Changes to a nanobody against an Acidobacteriota Sel1 repeat family protein

Target, a Sel1 repeat family protein from an Acidobacteriota bacterium: MSSAGSQPTQLPDPEPGRTKKTLATPQQLWSSVQAGNTKAAVALADLYMRGDGVPVNCDQARVLLVVASKENNAEAIQRLQDLDQTGCPAP

Starting nanobody, numbered sequentially along the chain: QVQLQESGGGLVQAGGSLRLSCAASGNVSNFFLIGWYRQAPGKERELVAGIISSGSTIYADSVKGRFTISRDNAKNTVYLQMNSLKPEDTAVYYCAVHLFGDPSTPEMKDYWGQGTQVTVSS

The two are predicted to dock like this:
Amino acid sequence: MSSAGSQPTQLPDPEPGRTKKTLATPQQLWSSVQAGNTKAAVALADLYMRGDGVPVNCDQARVLLVVASKENNAEAIQRLQDLDQTGCPAP
Amino acid sequence: QVQLQESGGGLVQAGGSLRLSCAASGNVSNFFLIGWYRQAPGKERELVAGIISSGSTIYADSVKGRFTISRDNAKNTVYLQMNSLKPEDTAVYYCAVHLFGDPSTPEMKDYWGQGTQVTVSS
């Protein structure tokens, strides 16, 4: 279990993705995306790419990332580049 | 349910213009992204132009300054004005609507047109 507040806590490598109550559910992320939250759009795209709480759908992930990238979210820009170069990470 | 009906494709000489139209049936006011994709032979489908929920427009770098997306809400129609066309713009163009769905099922509802061929001859 790894969730601490800011990540500079010197824990062993935490699991990426989801920790219990500190991670937003797909439903919570969806609501945040509707409110214009680009960080939520990136987080939801990550869930789509690995099929966590939603069916795998890299096309929908790309749509979320394109919009977040237009609004200058640096993680979205990087995720799009990764998707273009290495393809959908889910099977 | 949303259905999309595309029109305006065809054959045009390089340097020419075409205007694509996409008429939507049904309510698309809750869109996340409405736009045009294209797919050329041997290539992956790419977003060419879109209108996002904020009202802002986005364009692929290869078409900036030449293509303009616009929307007529009263007609429930999205347009793609394509100017200064080049042979590399040759592709099947698809209208797409990505709607916010029901919050209990956090997926977009994606609707696609059947595609319209644009061919730009040199």

All structures and binding effects here were predicted by computation, and none was measured.

Trial 1 took the starting nanobody as the reference and changed Phe32Tyr in CDR1 and Met108Gly in CDR3. Phe32 had rested on the target's Val33, Val63, Leu64 and Val67, while Met108 lay against Trp30, Gln60, Val63 and Leu64 and hydrogen-bonded to Gln60 through its backbone. The pair was expected to hurt binding. Tyr32 kept the old contacts and added Trp30, but Gly108 only grazed the target. Removing a side chain from this hydrophobic patch was the likelier cause.

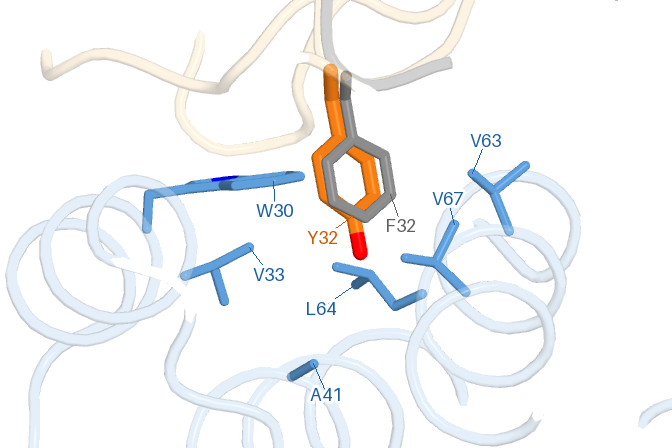
Phe32Tyr near target Trp30, Val33, Val63, Leu64 and Val67, with the old side chain gray, the new one orange and target residues blue. Only one of the repeated predictions is pictured each time, with dashes for its possible hydrogen bonds; the discussion ignores those that don't recur across predictions.

Trial 2 made one change in CDR3, His98Met, where the histidine had touched target Val63. It was expected to hurt badly. Met98 still reached Val63, while the binder's Met108 lost that contact and gained a backbone hydrogen bond to target Tyr48. A flexible chain may have supported the loop less well than a flat ring, though the contacts did not explain so large an effect.

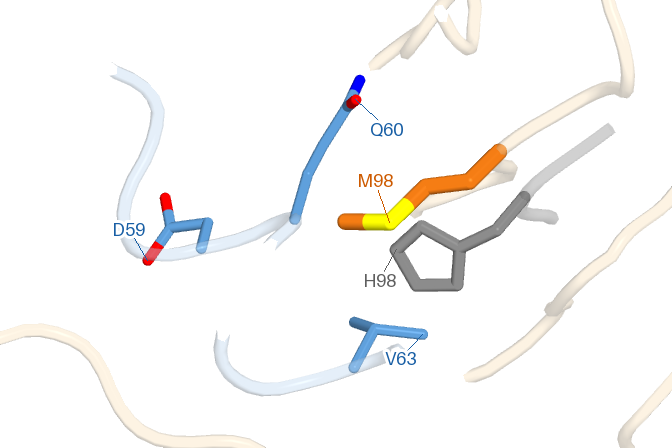
His98Met beside target Asp59, Gln60 and Val63.

Trial 3 combined Pro106Glu and Asp110Leu in CDR3. Pro106 had sat against target Pro26, Gln27 and Trp30, with a backbone hydrogen bond to Tyr48, and Asp110 had hydrogen-bonded to Gln60. Predicted binding was hurt severely. Both new residues were left with only glancing contact, and Met108 came off target Val63. A charged glutamate probably suited the largely nonpolar site poorly, and leucine's side chain could not form a hydrogen bond, but the effects were not separated.

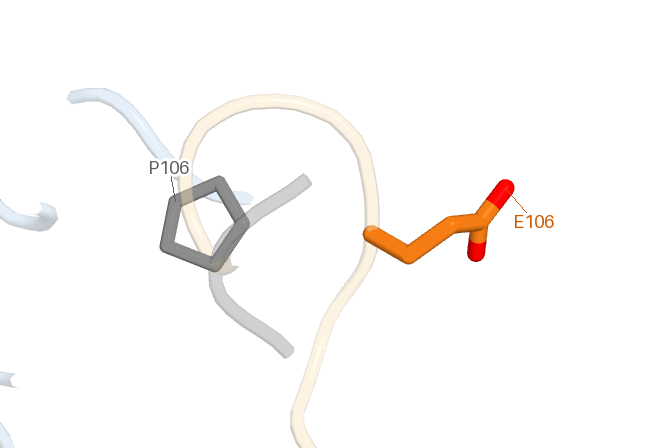
Pro106Glu, with the old binder laid onto the new pose and no target residue close enough to draw.

Trial 4 tested His98Tyr, at the contact with target Val63, and Met108Phe, on the patch around Trp30 and Leu64. No real change in binding was expected, and the reference stayed. Tyr98 still met Val63, and Phe108 reproduced the methionine's contacts. The binder's Glu107 gained contact with target Gln60, while Asp110 lost its hydrogen bond there. Aromatic rings appeared to fit both positions, at least together.

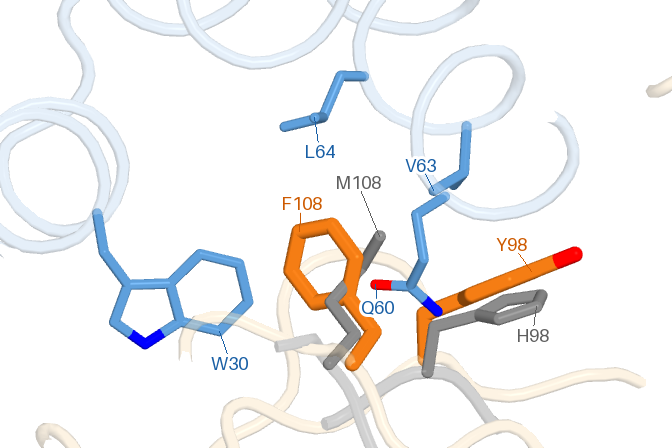
Met108Phe and His98Tyr with target Trp30, Gln60, Val63 and Leu64.

Trial 5 changed the CDR3 neighbors Phe100Ser and Gly101Phe. Phe100 had covered target Trp30, Val33 and Gln34, and Gly101 had just brushed Trp30 and Gln34. Together the changes were expected to hurt. Ser100 gave up Val33 but hydrogen-bonded to Gln34, Phe101 leaned on Gln27 and Trp30, and the binder's Pro106 lost Trp30. A bulky ring in place of glycine may have disturbed the loop, although the serine could also have contributed.

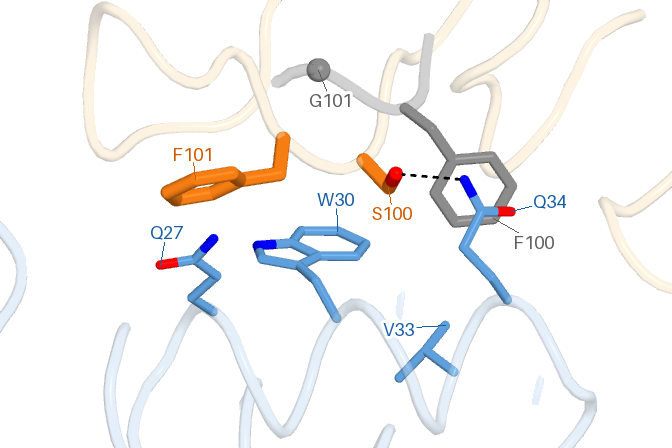
Phe100Ser and Gly101Phe with target Gln27, Trp30, Val33 and Gln34.

Trial 6 paired Ser56Leu, at a CDR2 position with no lasting target contact, with Pro106Ile, beside target Pro26, Gln27 and Trp30. Predicted binding stayed about level, so neither was kept. Leu56 reached target Glu71, and Ile106 retained the proline's contacts while adding Val54, but Met108 slipped off Val63. The gains and the loss may have cancelled.

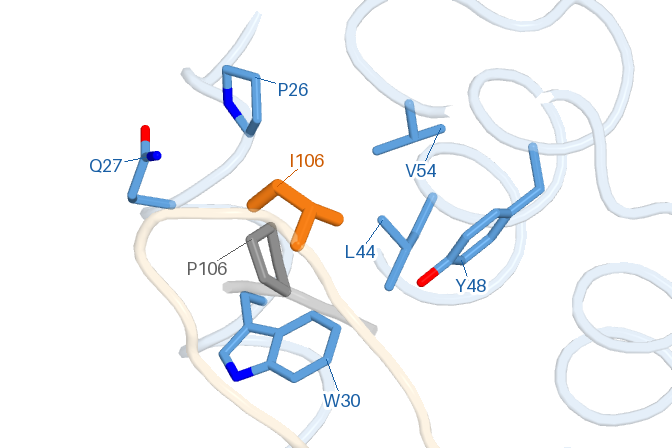
Pro106Ile among target Pro26, Gln27, Trp30, Tyr48 and Val54.

Trial 7 introduced Ile52Tyr in CDR2, where the isoleucine had rested on Val67 in a target helix. This was expected to hurt a great deal. The variant could not be placed reliably on the target, so its contacts were unknown. Tyrosine was plausibly too large for the space against the helix.

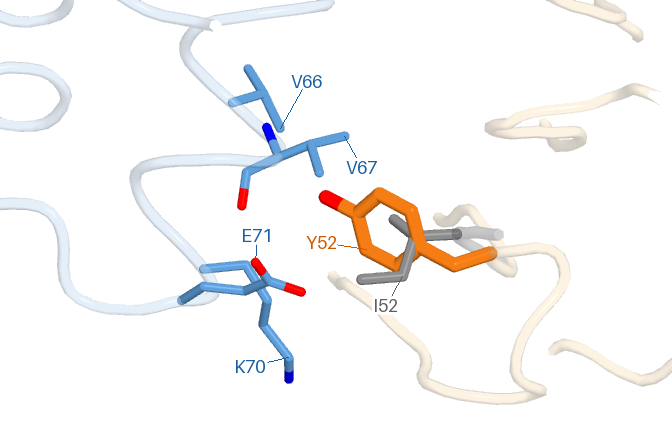
Ile52Tyr laid onto the earlier design's pose, near target Val66, Val67, Lys70 and Glu71.

Trial 8 joined Ile52Tyr, at the contact with target Val67, to Asp110Tyr, at the hydrogen bond to Gln60. The expected harm was again large, and no dependable binding arrangement emerged. Since Tyr52 alone had done the same, little could be inferred about Tyr110 except that it offered no rescue.

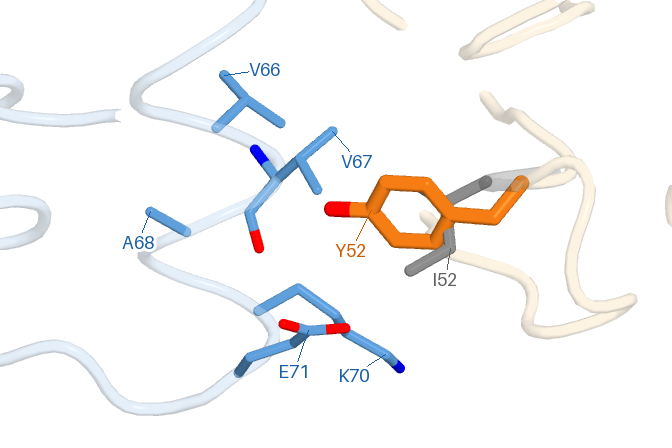
Ile52Tyr laid onto the earlier design's pose, beside target Val66, Val67, Ala68, Lys70 and Glu71.

Trial 9 changed Thr57Arg in CDR2 and Pro103Ala in CDR3. Thr57 had made no steady contact, and Pro103 had skimmed target Gln27 and Trp30. The pair was expected neither to help nor to hurt and was set aside. Arg57 found no partner, and Ala103 only grazed Gln27. The binder's Pro106 traded its packing against Pro26, Gln27 and Trp30 for contact with Val54 and a backbone hydrogen bond to Trp30, suggesting that the loop could resettle at little cost.

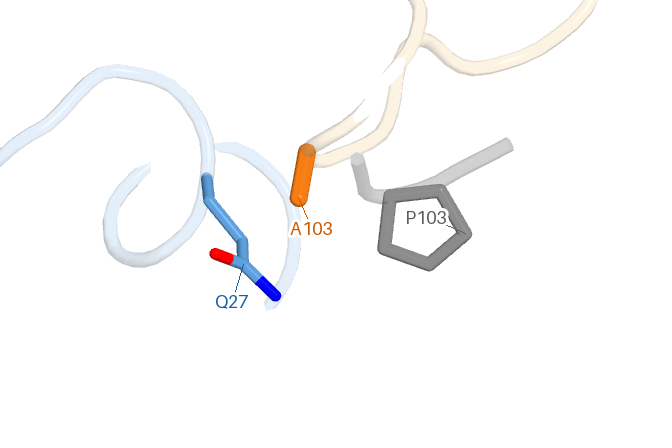
Pro103Ala near target Gln27, with the old binder laid onto the new pose.

Trial 10 made Leu33Phe in CDR1 and Ser54Asp in CDR2, whose original residues had lightly touched target Val63 and Glu71, respectively. The combination was expected to hurt. Phe33 pressed against Val63, but the binder's Met108 lost Val63 and Leu64, and Asp54 put a negative charge near Glu71. A new salt bridge between binder Arg45 and target Asp59 did not compensate. Crowding by the ring and repulsion between the acids were both plausible causes.

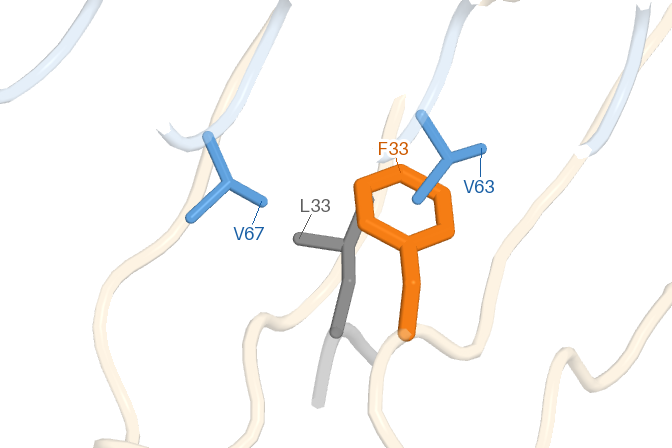
Leu33Phe with target Val63 and Val67.

Trial 11 applied Phe32Met and Met108Leu to the residues that shared target Val63 and Leu64. Binding was expected to be essentially unchanged, and the reference stood. Met32 held only Leu64 and Val67, while Leu108 kept Trp30, Gln60 and Val63 and the backbone hydrogen bond. Between them they still covered most of the patch, which probably explained the tolerance.

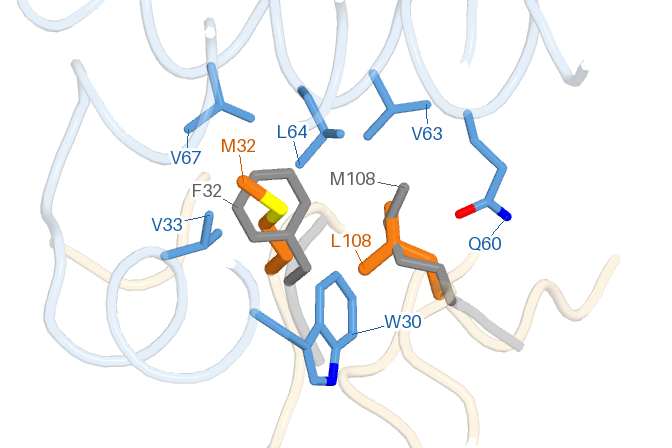
Met108Leu and Phe32Met with target Trp30, Val33, Gln60, Val63, Leu64 and Val67.

Trial 12 combined Ser53Arg in CDR2 with Pro103Ser in CDR3. Ser53 had lacked a stable contact, and Pro103 had sat loosely by target Gln27 and Trp30. The pair was expected to help and became the new reference. Arg53 hydrogen-bonded to the backbone of target Gln34, and the backbone of Ser103 bonded to Gln27. The binder's Ser56 and Ile58 also gained contact with Lys70 and Val66, respectively. Arginine has a long reach, and serine supplies the backbone NH that proline lacks, so either could have contributed.

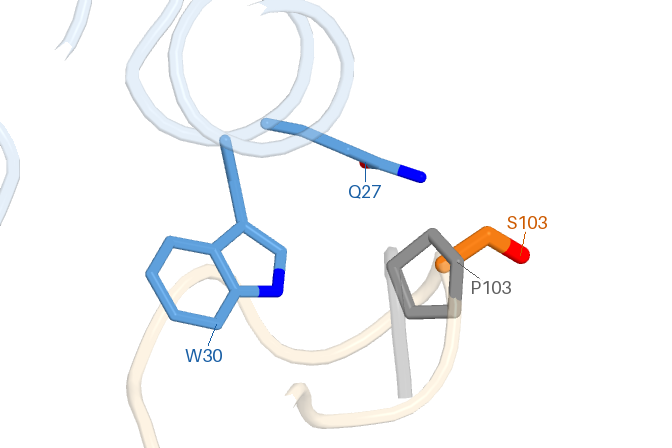
Pro103Ser beside target Gln27 and Trp30.

Trial 13 tested Pro106Leu. In the new reference, Pro106 touched target Pro26 and Trp30 and hydrogen-bonded to Tyr48 through its backbone. Leucine was expected to hurt. It kept those contacts and added Gln27 and Val54, but CDR2 loosened: Ser56 and Thr57 lost target Lys70, and Ile58 lost Val66. A better local fit may have shifted the nanobody at the far end. Isoleucine had been tolerated alongside Ser56Leu, so proline did not seem strictly required.

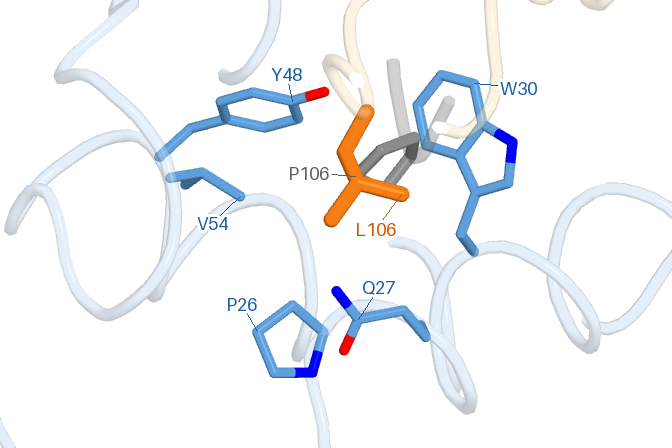
Pro106Leu among target Pro26, Gln27, Trp30, Tyr48 and Val54.

Trial 14 made Phe100Pro, replacing the ring that lay over target Trp30, Val33 and Gln34. The change was expected to help, and it was carried into the reference. Pro100 kept Trp30 and Gln34 but not Val33. Elsewhere in the binder, Asn30 hydrogen-bonded to Gln34, Phe32 reached Trp30, and the Pro106 backbone bonded to Trp30. Proline may have stiffened CDR3 while letting its neighbors approach. Serine, small but more flexible, had brought no predicted benefit when paired with Gly101Phe.

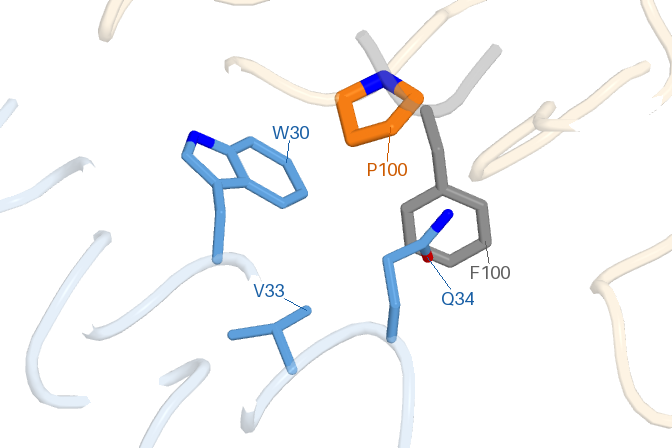
Phe100Pro with target Trp30, Val33 and Gln34.

Trial 15 changed Val28Ile in CDR1 and Thr105Ser in CDR3, neither of which had been in steady contact with the target. These changes were expected to help, and both entered the reference. The new residues made no lasting contact either, so the interface did not explain the gain. An indirect effect on loop shape was possible.

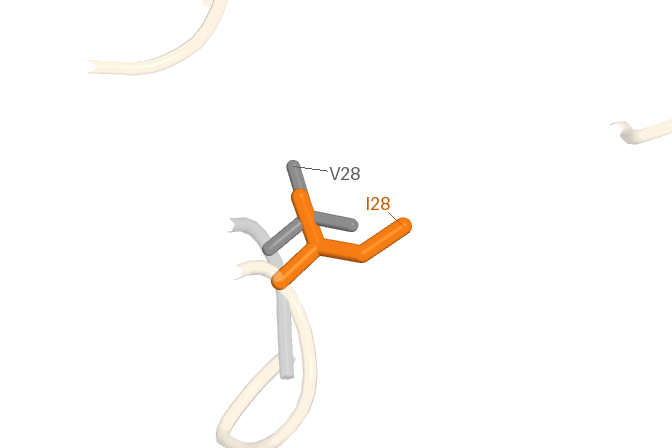
Val28Ile, with no target residue close enough to draw.

Trial 16 shortened a CDR2 side chain with Ile58Val. The isoleucine had spanned target Val66, Val67 and Lys70. Little difference in binding was expected, and Ile58 was retained. Val58 lost Val67, as did the binder's Leu33, and Asn30 lost its hydrogen bonds to target Gln34. Framework Leu47 gained contact with Val66, perhaps offsetting these losses.

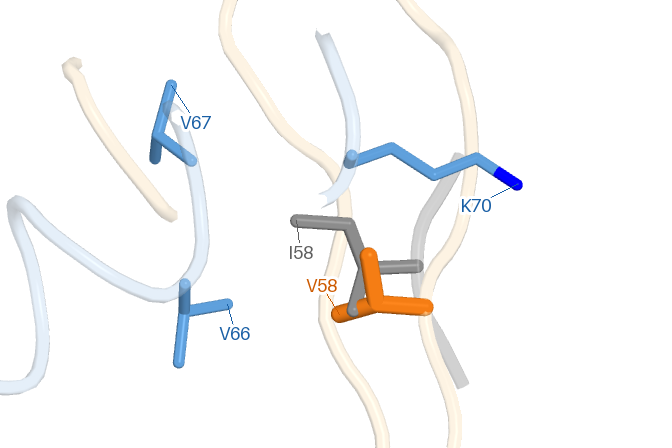
Ile58Val against target Val66, Val67 and Lys70.

Trial 17 combined Phe32Leu and Met108Phe. Phe32 had covered target Trp30, Val33, Val63, Leu64 and Val67, and Met108 had filled the adjoining surface with backbone hydrogen bonds to Tyr48 and Gln60. The pair was expected to hurt heavily. Leu32 touched only Trp30 and Val33, Phe108 kept its packing but lost those bonds, and the binder's Leu33 and Ile58 came off Val67. Phe108 had been tolerated in trial 4, pointing toward the shorter reach of Leu32, though the surrounding sequence differed and neither change was tested alone.

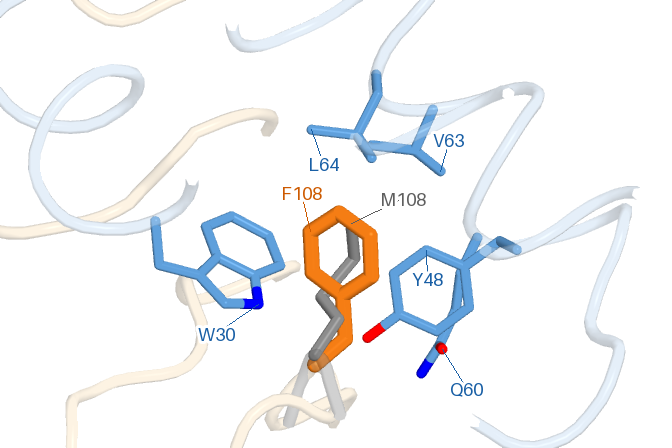
Met108Phe with target Trp30, Tyr48, Gln60, Val63 and Leu64.

The best design was the reference from trial 15, carrying Val28Ile, Ser53Arg, Phe100Pro, Pro103Ser and Thr105Ser. It was expected to bind far better than the starting nanobody, and its interface was predicted with confidence.

Final sequence: QVQLQESGGGLVQAGGSLRLSCAASGNISNFFLIGWYRQAPGKERELVAGIIRSGSTIYADSVKGRFTISRDNAKNTVYLQMNSLKPEDTAVYYCAVHLPGDSSSPEMKDYWGQGTQVTVSS

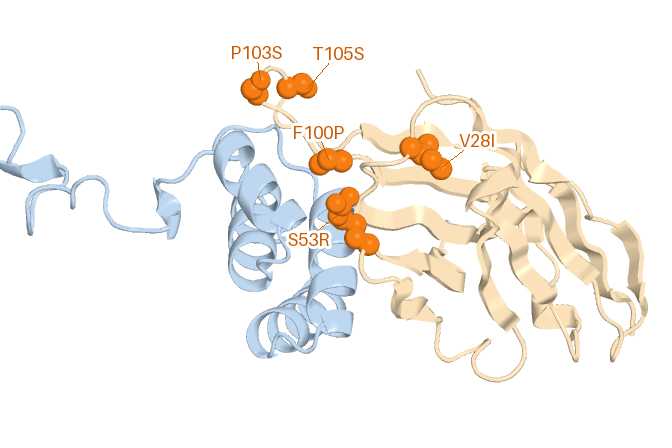
The whole final complex, with the target pale blue, the binder pale orange and the side chains that differ from the start as orange spheres.

The predictions favored a binder that covered the target's helical patch of Trp30, Val33, Val63, Leu64 and Val67 with hydrophobic side chains. Binder Phe32 and Met108 carried this center, and methionine at 32 with leucine at 108 was also tolerated. Position 98 appeared to need a ring against target Val63. Ile52 and Ile58 supplied compact aliphatic packing around target Val67, with valine acceptable at 58. In CDR3, proline was favored at 100, against target Trp30 and Gln34, and at 106, near Pro26 and Val54.

Around that center, the favored design placed binder Asn30 and Arg53 at target Gln34 and Asp110 at Gln60, with backbone hydrogen bonds from Thr57 to Lys70 and from CDR3 to Trp30, Tyr48 and Gln60. The predictions argued most directly against tyrosine at binder position 52, methionine at 98 and leucine at 106. On the weaker evidence of paired changes, they also disfavored leucine at 32, glycine at 108, a bulky ring at 33 or 101, and an acid at 106 or facing target Glu71. Added local contacts were not enough by themselves, and the favored design kept all three binder loops seated together.